Designing an antibody Fv against a helix-turn-helix domain protein from Methanothrix

Target sequence: MSSDKKAETRWWDGAVGHRYALEVLQHPLRRRMLILIANGIKETDQIAMKLGLAAPLAEYHLQMLEKALVIEQAEGGWGITPTGELYLEHVEAKR

Starting antibody, numbered sequentially along each chain: VH: QVQLQQSGPELVKPGASVKISCKASGYDITLRNMSWVKQRPGEGPEWIGRIFVLLDDTSSTGKFKDKATLTADKSSNTAYIHLSSLTSEDSAVYFCARQGSDGALLYWGQGTTLTVSS VL: DIQMTQSPASLSASVGEAVTITCRLSENVNSDLAWYQQKQGKSPQLLVYRASNLAEGVPSRFSGSGSGTQFSLKINSLQPEDFGTYYCQHTSRYPFTFGGGTKLEIK

Co-folded model of the target and the binder:
């Protein structure tokens, strides 16, 4: 991923935000959702289908990921944020 | 550091098959789509297809549907392309490349030269 | 499949000059277009993603622009290391096809 003019649209406010994102991403299902979104499976219904989830449950987990600032609403569905990219590739995003 | 290390050059007879490997280090291959690209001498790259290892899901162009099979082995962190019924038209360099979230190919293997010769 | 037409097919320019390479597509890809540089015997290297964003480490003399069906890569103040072949690729929907290339030779 490039680091040039990629704006820091939303970033953690200190250690509290970082710890919250780590806690949210400890859930294996939410890690799988992040991976799907990072690879072009961005619509809630598609994510729910690929993971075998009822739509309300998928939405609940996606909202937790959004609150953790690792995904955001974008054209065509969910998009991974710069924070989400770092987490996906960083050691702290344990599997 | 993300690195993609491909298997060495291949010299094979027409009609044979070959399997080219792409070993990833620095990340888990289930995290990203992996593309495969063909490039004949003096020509531009040609996209073959991709594999999303997490879901064991592949897509390829119609041109390569019966020529190339994309697989992966999670335990060895390695992607593979299997090329069958080889002809001289298959002589090329084959690259693996990791897709970013935008689909662009930042990380490339070093390429594997395949020569199909009578 | 989206057809990709690069122009010019080849180009000669002197160090210090500016050049522009274009990529035209048969279908709208919004901003989902990447540019690559390839040196003889090497793997392609990403220069630009999503039409206008420079990849890490790419000199600021490179810039990408365009949207929809027409895109450009501009190189200001050419340097000797810019010799090579340049390719566009769309990343809108599979298959992610490439352009035919532009070979840049330094006079």
């Amino acid at each position: 991923m490039s680091s040039d003019k990629k704006a820091e649209t939303r970033w953690w406010d200190g250690a509290v935000g970082h710890r919250y994102a780590l806690e949210v991403l400890q859930h294996p299902l939410r890690r799988r959702m992040l991976i799907l979104i990072a690879n072009g499976i961005k619509e809630t219904d598609q994510i729910a289908m690929k993971l075998g989830l009822a739509a309300p449950l998928a939405e609940y987990h996606l909202q937790m990921l959004e609150k953790a600032l690792v995904i955001e609403q974008a054209e065509g569905g969910w998009g991974i944020t710069p924070t989400g990219e770092l987490y996906l590739e960083h050691v702290e995003a344990k599997r | 550091q993300v690195q993609l290390q491909q298997s060495g050059p291949e010299l094979v007879k027409p009609g044979a098959s070959v399997k080219i490997s792409c070993k990833a280090s620095g990340y888990d291959i289930t995290l990203r789509n992996m593309s495969w690209v063909k490039q004949r001498p003096g020509e531009g790259p040609e996209w073959i297809g991709r594999i999303f290892v997490l879901l064991d899901d592949t897509s390829s162009t119609g041109k390569f549907k019966d020529k190339a099979t994309l697989t992966a082995d999670k335990s060895s962190n390695t992607a593979y392309i299997h090329l069958s019924s080889l002809t001289s038209e298959d002589s090329a360099v084959y690259f693996c490349a990791r897709q970013g979230s935008d689909g662009a190919l930042l990380y490339w293997g070093q390429g594997t030269t395949l020569t199909v010769s009578s | 499949d989206i057809q990709m037409t690069q122009s010019p097919a080849s180009l000669s320019a002197s160090v210090g000059e500016a050049v522009t390479i274009t990529c035209r597509l048969s279908e709208n890809v919004n901003s989902d277009l990447a540019w690559y540089q390839q040196k003889q015997g090497k793997s392609p290297q990403l220069l630009v993603y999503r039409a206008s964003n420079l990849a890490e480490g790419v000199p600021s003399r490179f810039s990408g622009s365009g949207s929809g069906t027409q895109f450009s890569l501009k190189i200001n103040s050419l340097q000797p290391e810019d010799f090579g072949t340049y390719y566009c690729q769309h990343t809108s929907r599979y298959p992610f096809t490439f352009g035919g290339g532009t070979k840049l030779e330094i006079k």

All structures and changes in binding described here were predicted by computation, and none was measured.

The first step, heavy-chain L54F+D57E in CDR-H2, was predicted to help binding. Leucine had touched only target I35, whereas the larger phenylalanine lay against target R32, I35 and L36. D57 had had no steady partner, but glutamate, one carbon longer, reached target K50 to form a salt bridge. Either could have supplied the gain, and both were carried forward.

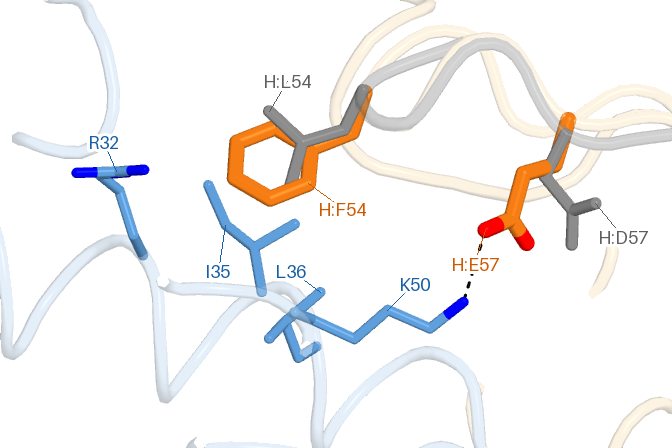
Heavy-chain L54F+D57E beside target R32, I35, L36 and K50, with old side chains in gray, new ones in orange and target residues in blue. The close-ups each come from a single predicted structure, whose polar contacts are dashed; the text counts only contacts that most of the models share.

Against the best design so far, heavy-chain F52V + light-chain N30I ranked far lower for predicted binding and was dropped. F52 had rested on target I35 and N39, and N30 had hydrogen-bonded to target E75. Valine is much smaller than phenylalanine, and isoleucine has no polar group to make that bond, but the variant could not be placed reliably on the target, so its contacts were unknown.

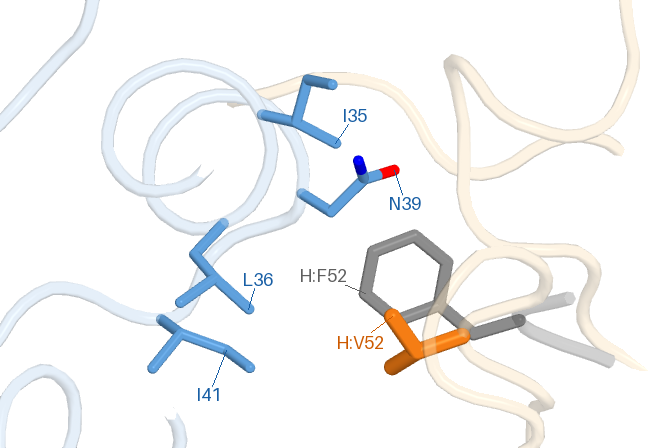
Heavy-chain F52V with target I35, L36, N39 and I41.

Heavy-chain L31I+F52I left the modelled hold on the target much looser, and was discarded. In CDR-H1, I31 kept leucine's backbone hydrogen bond to target N39 and its contact with L88, but lost I35. I52 made no steady contact where the ring had covered target I35 and N39, which suggested that a short, branched side chain could not span that surface.

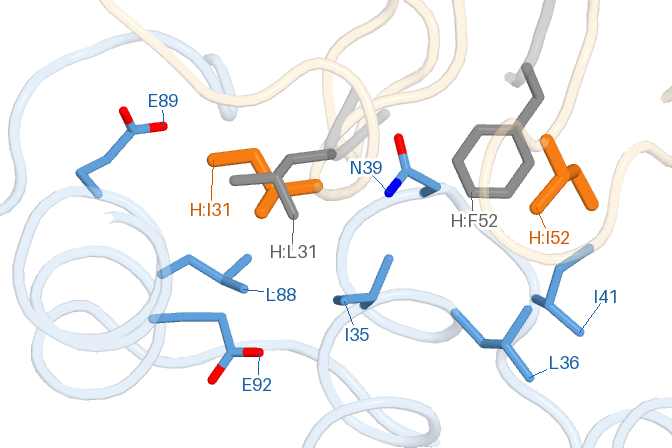
Heavy-chain L31I+F52I near target I35, L36, N39, I41 and L88.

Heavy-chain R32F + light-chain Y49R came out equivalent to the best design so far in the prediction, and was not kept. The heavy-chain arginine had hydrogen-bonded to the backbone of target A38 and paired with E85. In a shifted pose, phenylalanine lay against target L88 and E89 instead, perhaps making up in packing what it lost in polar bonds. Neither residue at light-chain 49 made steady contact.

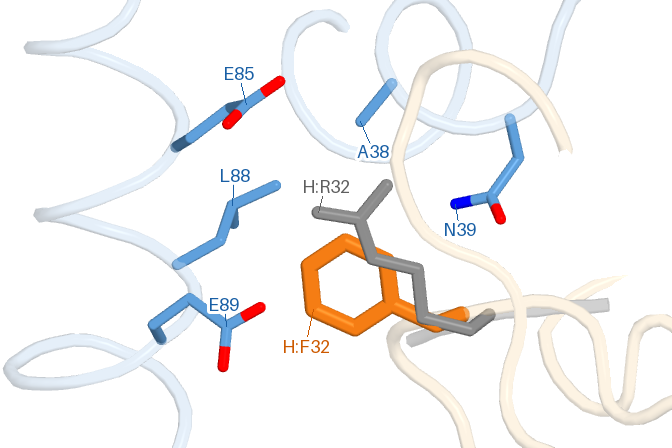
Heavy-chain R32F with target A38, N39, E85, L88 and E89.

Heavy-chain F54L + light-chain N53T amounted to a neutral change in computed binding, so F54 stayed. The restored leucine touched only target I35, giving up R32 and L36, while the pose shifted and heavy-chain F52 picked up target I41. Light-chain 53 had no steady partner before or after. This hinted that the first step owed more to E57 than to the ring, though the extra mutation blurred the comparison.

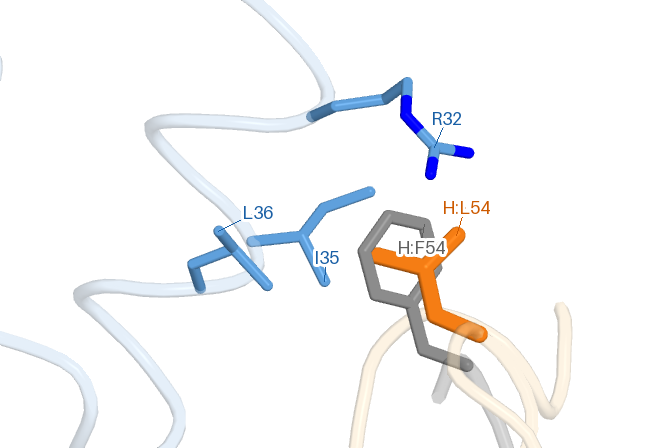
Heavy-chain F54L against target R32, I35 and L36.

Heavy-chain T30L+S101Y was expected to impair binding and was set aside. Threonine had grazed target I35, and leucine met target R95 instead. In CDR-H3, S101 had sat against target A38 and hydrogen-bonded to E85, whereas tyrosine only brushed E85 in a displaced pose. The bulky ring may have been unable to put its hydroxyl where serine had.

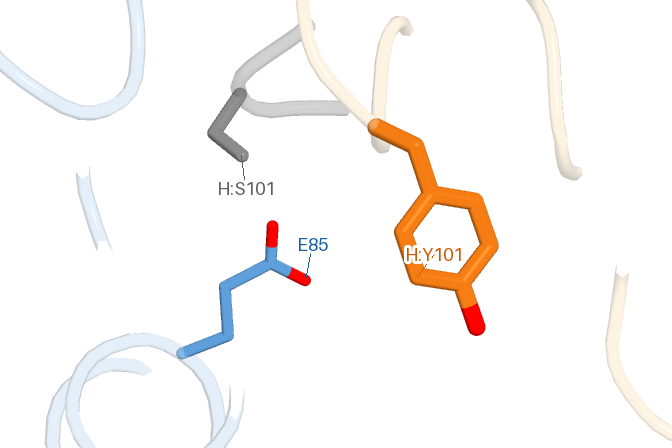
Heavy-chain S101Y near target E85, with the old binder laid onto the new pose.

The heavy-chain L31E+S101N mutations were predicted to hurt binding severely and went no further. No dependable pose emerged, so only the old contacts offered clues. L31 had lain between target I35 and L88, a hydrophobic setting likely to suit a carboxylate poorly, and asparagine may not have reproduced serine's close fit at target A38 and E85.

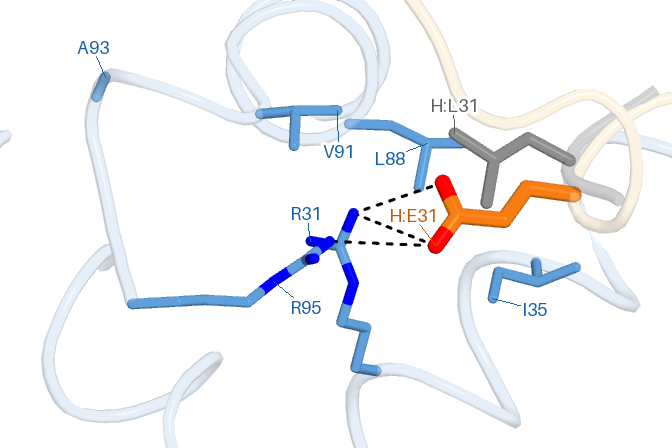
Heavy-chain L31E among target R31, I35, L88, V91, A93 and R95.

Heavy-chain D28N ranked above the best design so far for predicted binding and was carried forward. The aspartate, in CDR-H1, had made no steady contact. Asparagine settled against target A93, and heavy-chain L31 gained contact with target E92. Since the two side chains are almost the same shape, removing a negative charge probably let the loop approach this acidic stretch of helix.

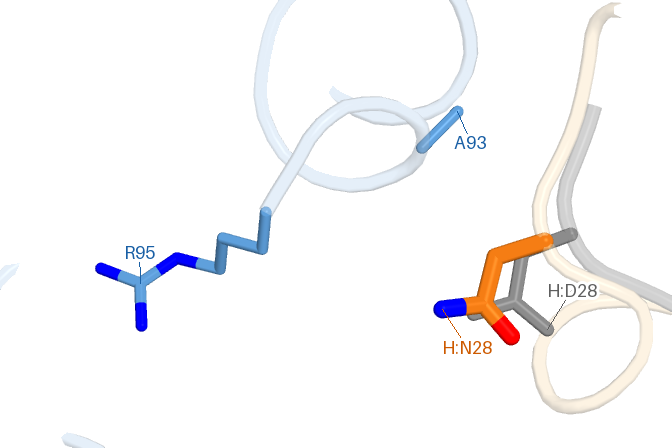
Heavy-chain D28N beside target A93 and R95.

Heavy-chain L31I+L105F left the modelled grip much as it was, and neither mutation was retained. I31 kept leucine's contacts with target I35, N39, E92 and A93 and added L88, while position 105 made no steady contact with either side chain. Heavy-chain N28 gained a backbone hydrogen bond to target A93, but heavy-chain R98, L106 and Y107 let go of target D4, so gains and losses may have cancelled.

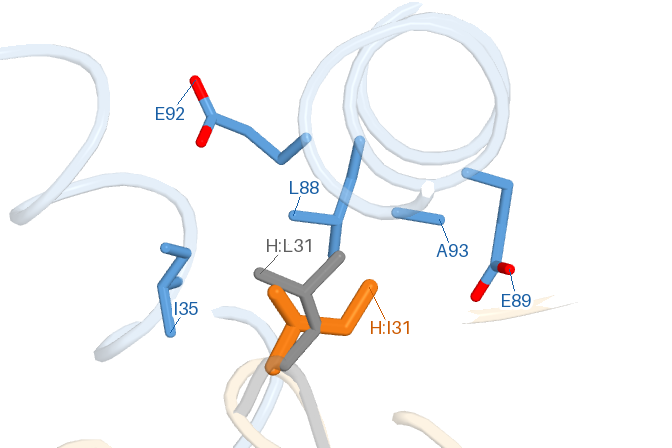
Heavy-chain L31I with target I35, L88, E89, E92 and A93.

Heavy-chain L55V+G100E was computed to be far worse than the best design so far and was rejected. L55 had packed against target L36 and K50, but the shorter valine scarcely reached L36. G100 had skimmed target S3, D4 and A38, whereas glutamate lay against M1. Heavy-chain L31 also lost target E92 and A93. Lost reach at 55 and new bulk and charge at 100 were both plausible causes.

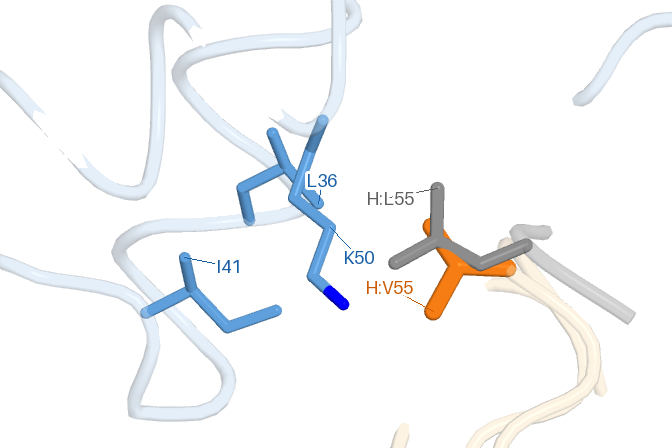
Heavy-chain L55V near target L36, I41 and K50.

Heavy-chain Q99K was a large predicted setback, so the glutamine stayed. It had only brushed target D4, and lysine made a new hydrogen bond to the backbone of target A38. However, the pose moved, breaking the salt bridges from heavy-chain R32 to target E89 and heavy-chain R98 to target D4, along with the side-chain hydrogen bond from heavy-chain N33 to target N39. The new bond apparently cost more than it brought.

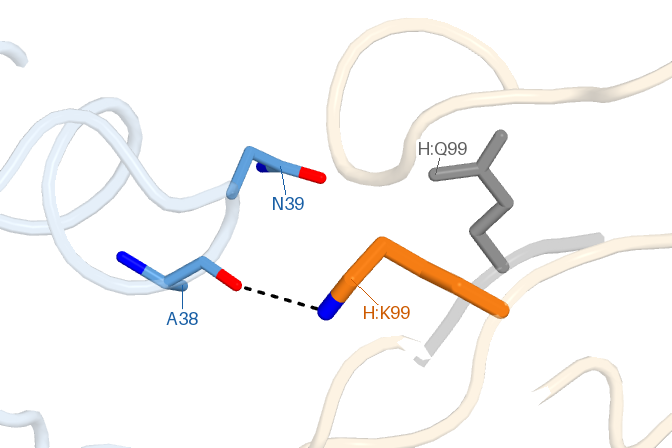
Heavy-chain Q99K beside target A38 and N39.

Heavy-chain L31M+R32M was expected to weaken binding greatly and was not taken up. M31 kept much of leucine's packing, trading target A93 for L88. M32 merely rested on target N39 in a shifted pose, giving up arginine's bonds to A38, E85 and E89. Unlike the earlier phenylalanine, it found no replacement packing on target L88 and E89, which made it the likelier cause.

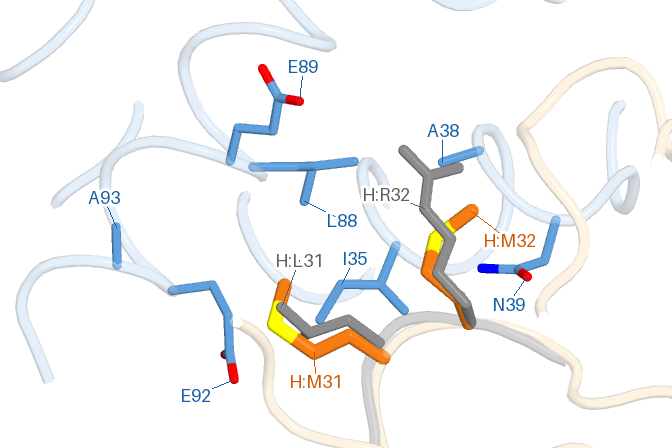
Heavy-chain L31M+R32M with target I35, A38, N39, L88, E89, E92 and A93.

Heavy-chain L31I+G100A was predicted to help binding, and the pair joined the best design so far. I31 kept the backbone bond to target N39 and the contact with A93, exchanging I35 and E92 for L88. A100 only grazed target A38, as glycine had, and the contacts with target D4 fell away. Heavy-chain N28 gained its backbone bond to target A93, and heavy-chain F52 reached target L36. Much of this had also happened in the neutral L31I+L105F step, so the contacts did not fully explain the gain. Alanine may have stiffened CDR-H3, but it was not tried alone.

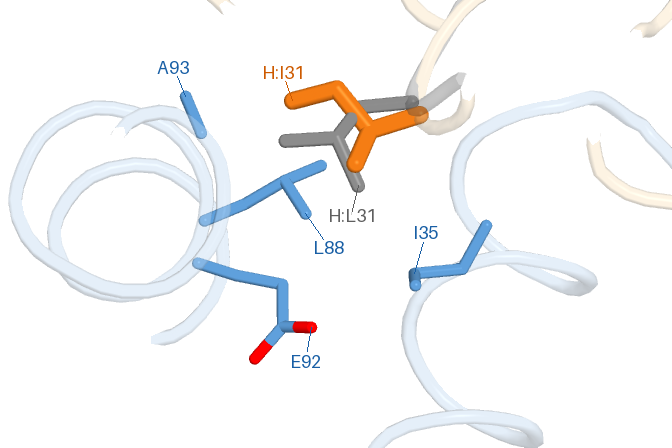
Heavy-chain L31I with target I35, L88, E92 and A93.

Compared with the best design so far, heavy-chain R32H ranked far lower for predicted binding and was dropped. Arginine had bonded to the backbone of target A38 and to both E85 and E89, while histidine made only glancing contact with N39 and L88. Heavy-chain N28 and I31 also lost target A93. Shorter and mostly uncharged, histidine seemed to supply neither arginine's salt bridges nor phenylalanine's packing.

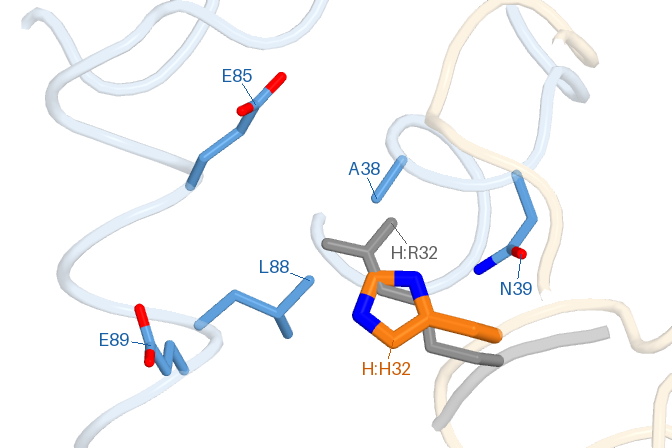
Heavy-chain R32H near target A38, N39, E85, L88 and E89.

Heavy-chain N33A+F54V loosened the modelled hold greatly and was discarded. N33 had bonded to target N39 through both backbone and side chain, and alanine could keep only the backbone bond. V54 touched just target I35, losing R32 and L36. Leucine had been tolerated with that same lone contact, so the missing amide or valine's shorter, branched shape probably mattered more than the missing ring.

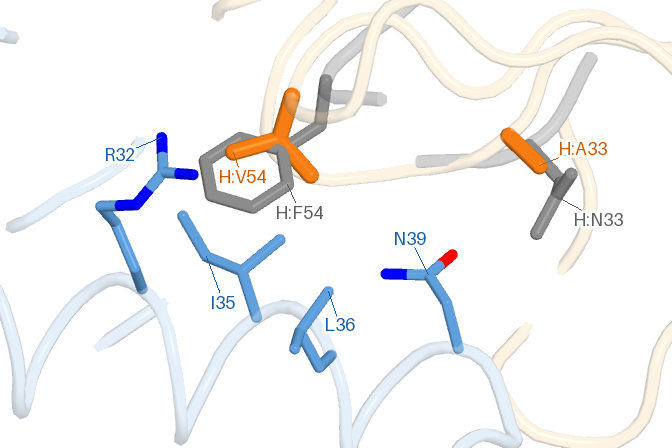
Heavy-chain N33A+F54V with target R32, I35, L36 and N39.

Heavy-chain E57R came out far worse than the best design so far in the prediction, and the glutamate stayed. Its salt bridge with target K50 was replaced by two positive charges close together. Repulsion was the natural explanation, and the loss of the bond from heavy-chain N28 to target A93 suggested that the disturbance spread across the interface.

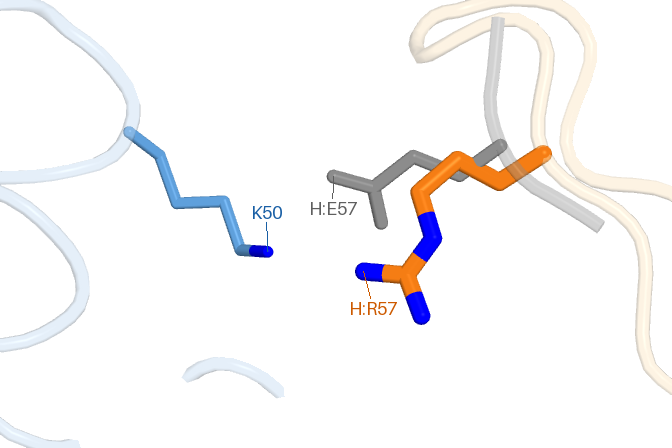
Heavy-chain E57R beside target K50.

Heavy-chain N33A+F54I was a setback for computed binding and was not kept. A33 again lacked the side-chain bond to target N39, while I54 held target R32 and I35 but lost L36. The decline was smaller than with N33A+F54V, and since those variants differed only at 54, isoleucine's extra reach probably softened it.

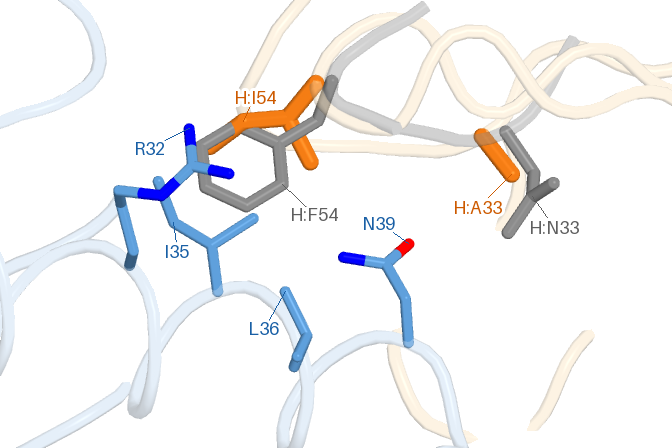
Heavy-chain N33A+F54I with target R32, I35, L36 and N39.

Heavy-chain F52L+S101R was expected to impair binding severely and was rejected. Leucine kept target I35 and N39 but lost the ring's contacts with L36 and I41. In a shifted pose, R101 lay against target E85 without forming a salt bridge, and serine's hydrogen bonds to A38 and E85 were gone. An opposite charge seemed little use without the geometry to pair it, though either mutation could have done the damage.

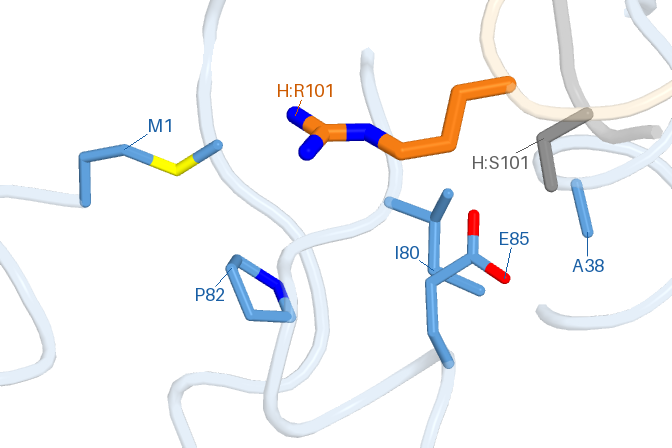
Heavy-chain S101R near target M1, A38, I80, P82 and E85.

The best design overall carried heavy-chain D28N+L31I+L54F+D57E+G100A. It had a confidently modelled interface and was predicted to bind far better than the starting antibody.

Final sequences: VH: QVQLQQSGPELVKPGASVKISCKASGYNITIRNMSWVKQRPGEGPEWIGRIFVFLDETSSTGKFKDKATLTADKSSNTAYIHLSSLTSEDSAVYFCARQASDGALLYWGQGTTLTVSS VL: DIQMTQSPASLSASVGEAVTITCRLSENVNSDLAWYQQKQGKSPQLLVYRASNLAEGVPSRFSGSGSGTQFSLKINSLQPEDFGTYYCQHTSRYPFTFGGGTKLEIK

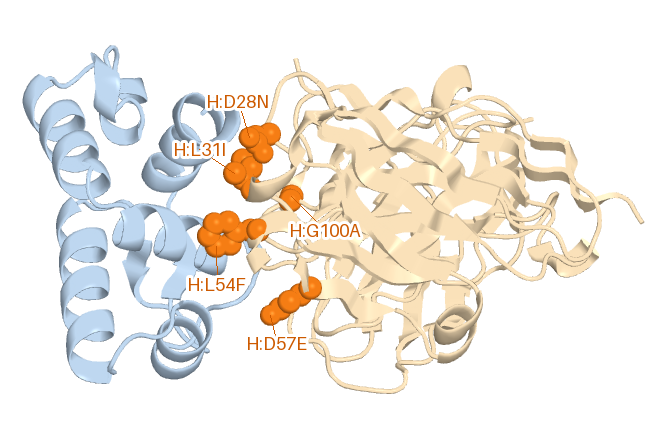
The whole final complex, with the target in pale blue, the binder in pale orange and side chains that differ from the start as orange spheres.

For this target, the predictions favored an interface carried by the heavy chain, with large hydrophobic side chains in CDR-H2 covering target I35, L36 and I41. That meant phenylalanine at heavy-chain 52, phenylalanine or leucine at 54, and leucine at 55, with glutamate at 57 to meet target K50. In CDR-H1 they favored neutral asparagine at 28 beside target A93, isoleucine or leucine at 31 against target L88, and asparagine at 33 to bond with target N39. Arginine at heavy-chain 32 and 98 matched target E85 and E89, although phenylalanine at 32 was tolerated in one paired change. In CDR-H3, small residues fared best beside target A38: alanine or glycine at 100, and serine at 101 to bond with A38 and E85.

On the heavy chain, the predictions argued most directly against aspartate at 28, histidine at 32, arginine at 57 and lysine at 99. Smaller side chains at 33, 52 and 55, valine or isoleucine at 54, glutamate at 31 or 100, methionine at 32 and larger residues at 101 also looked best avoided, though each was tried only alongside another mutation.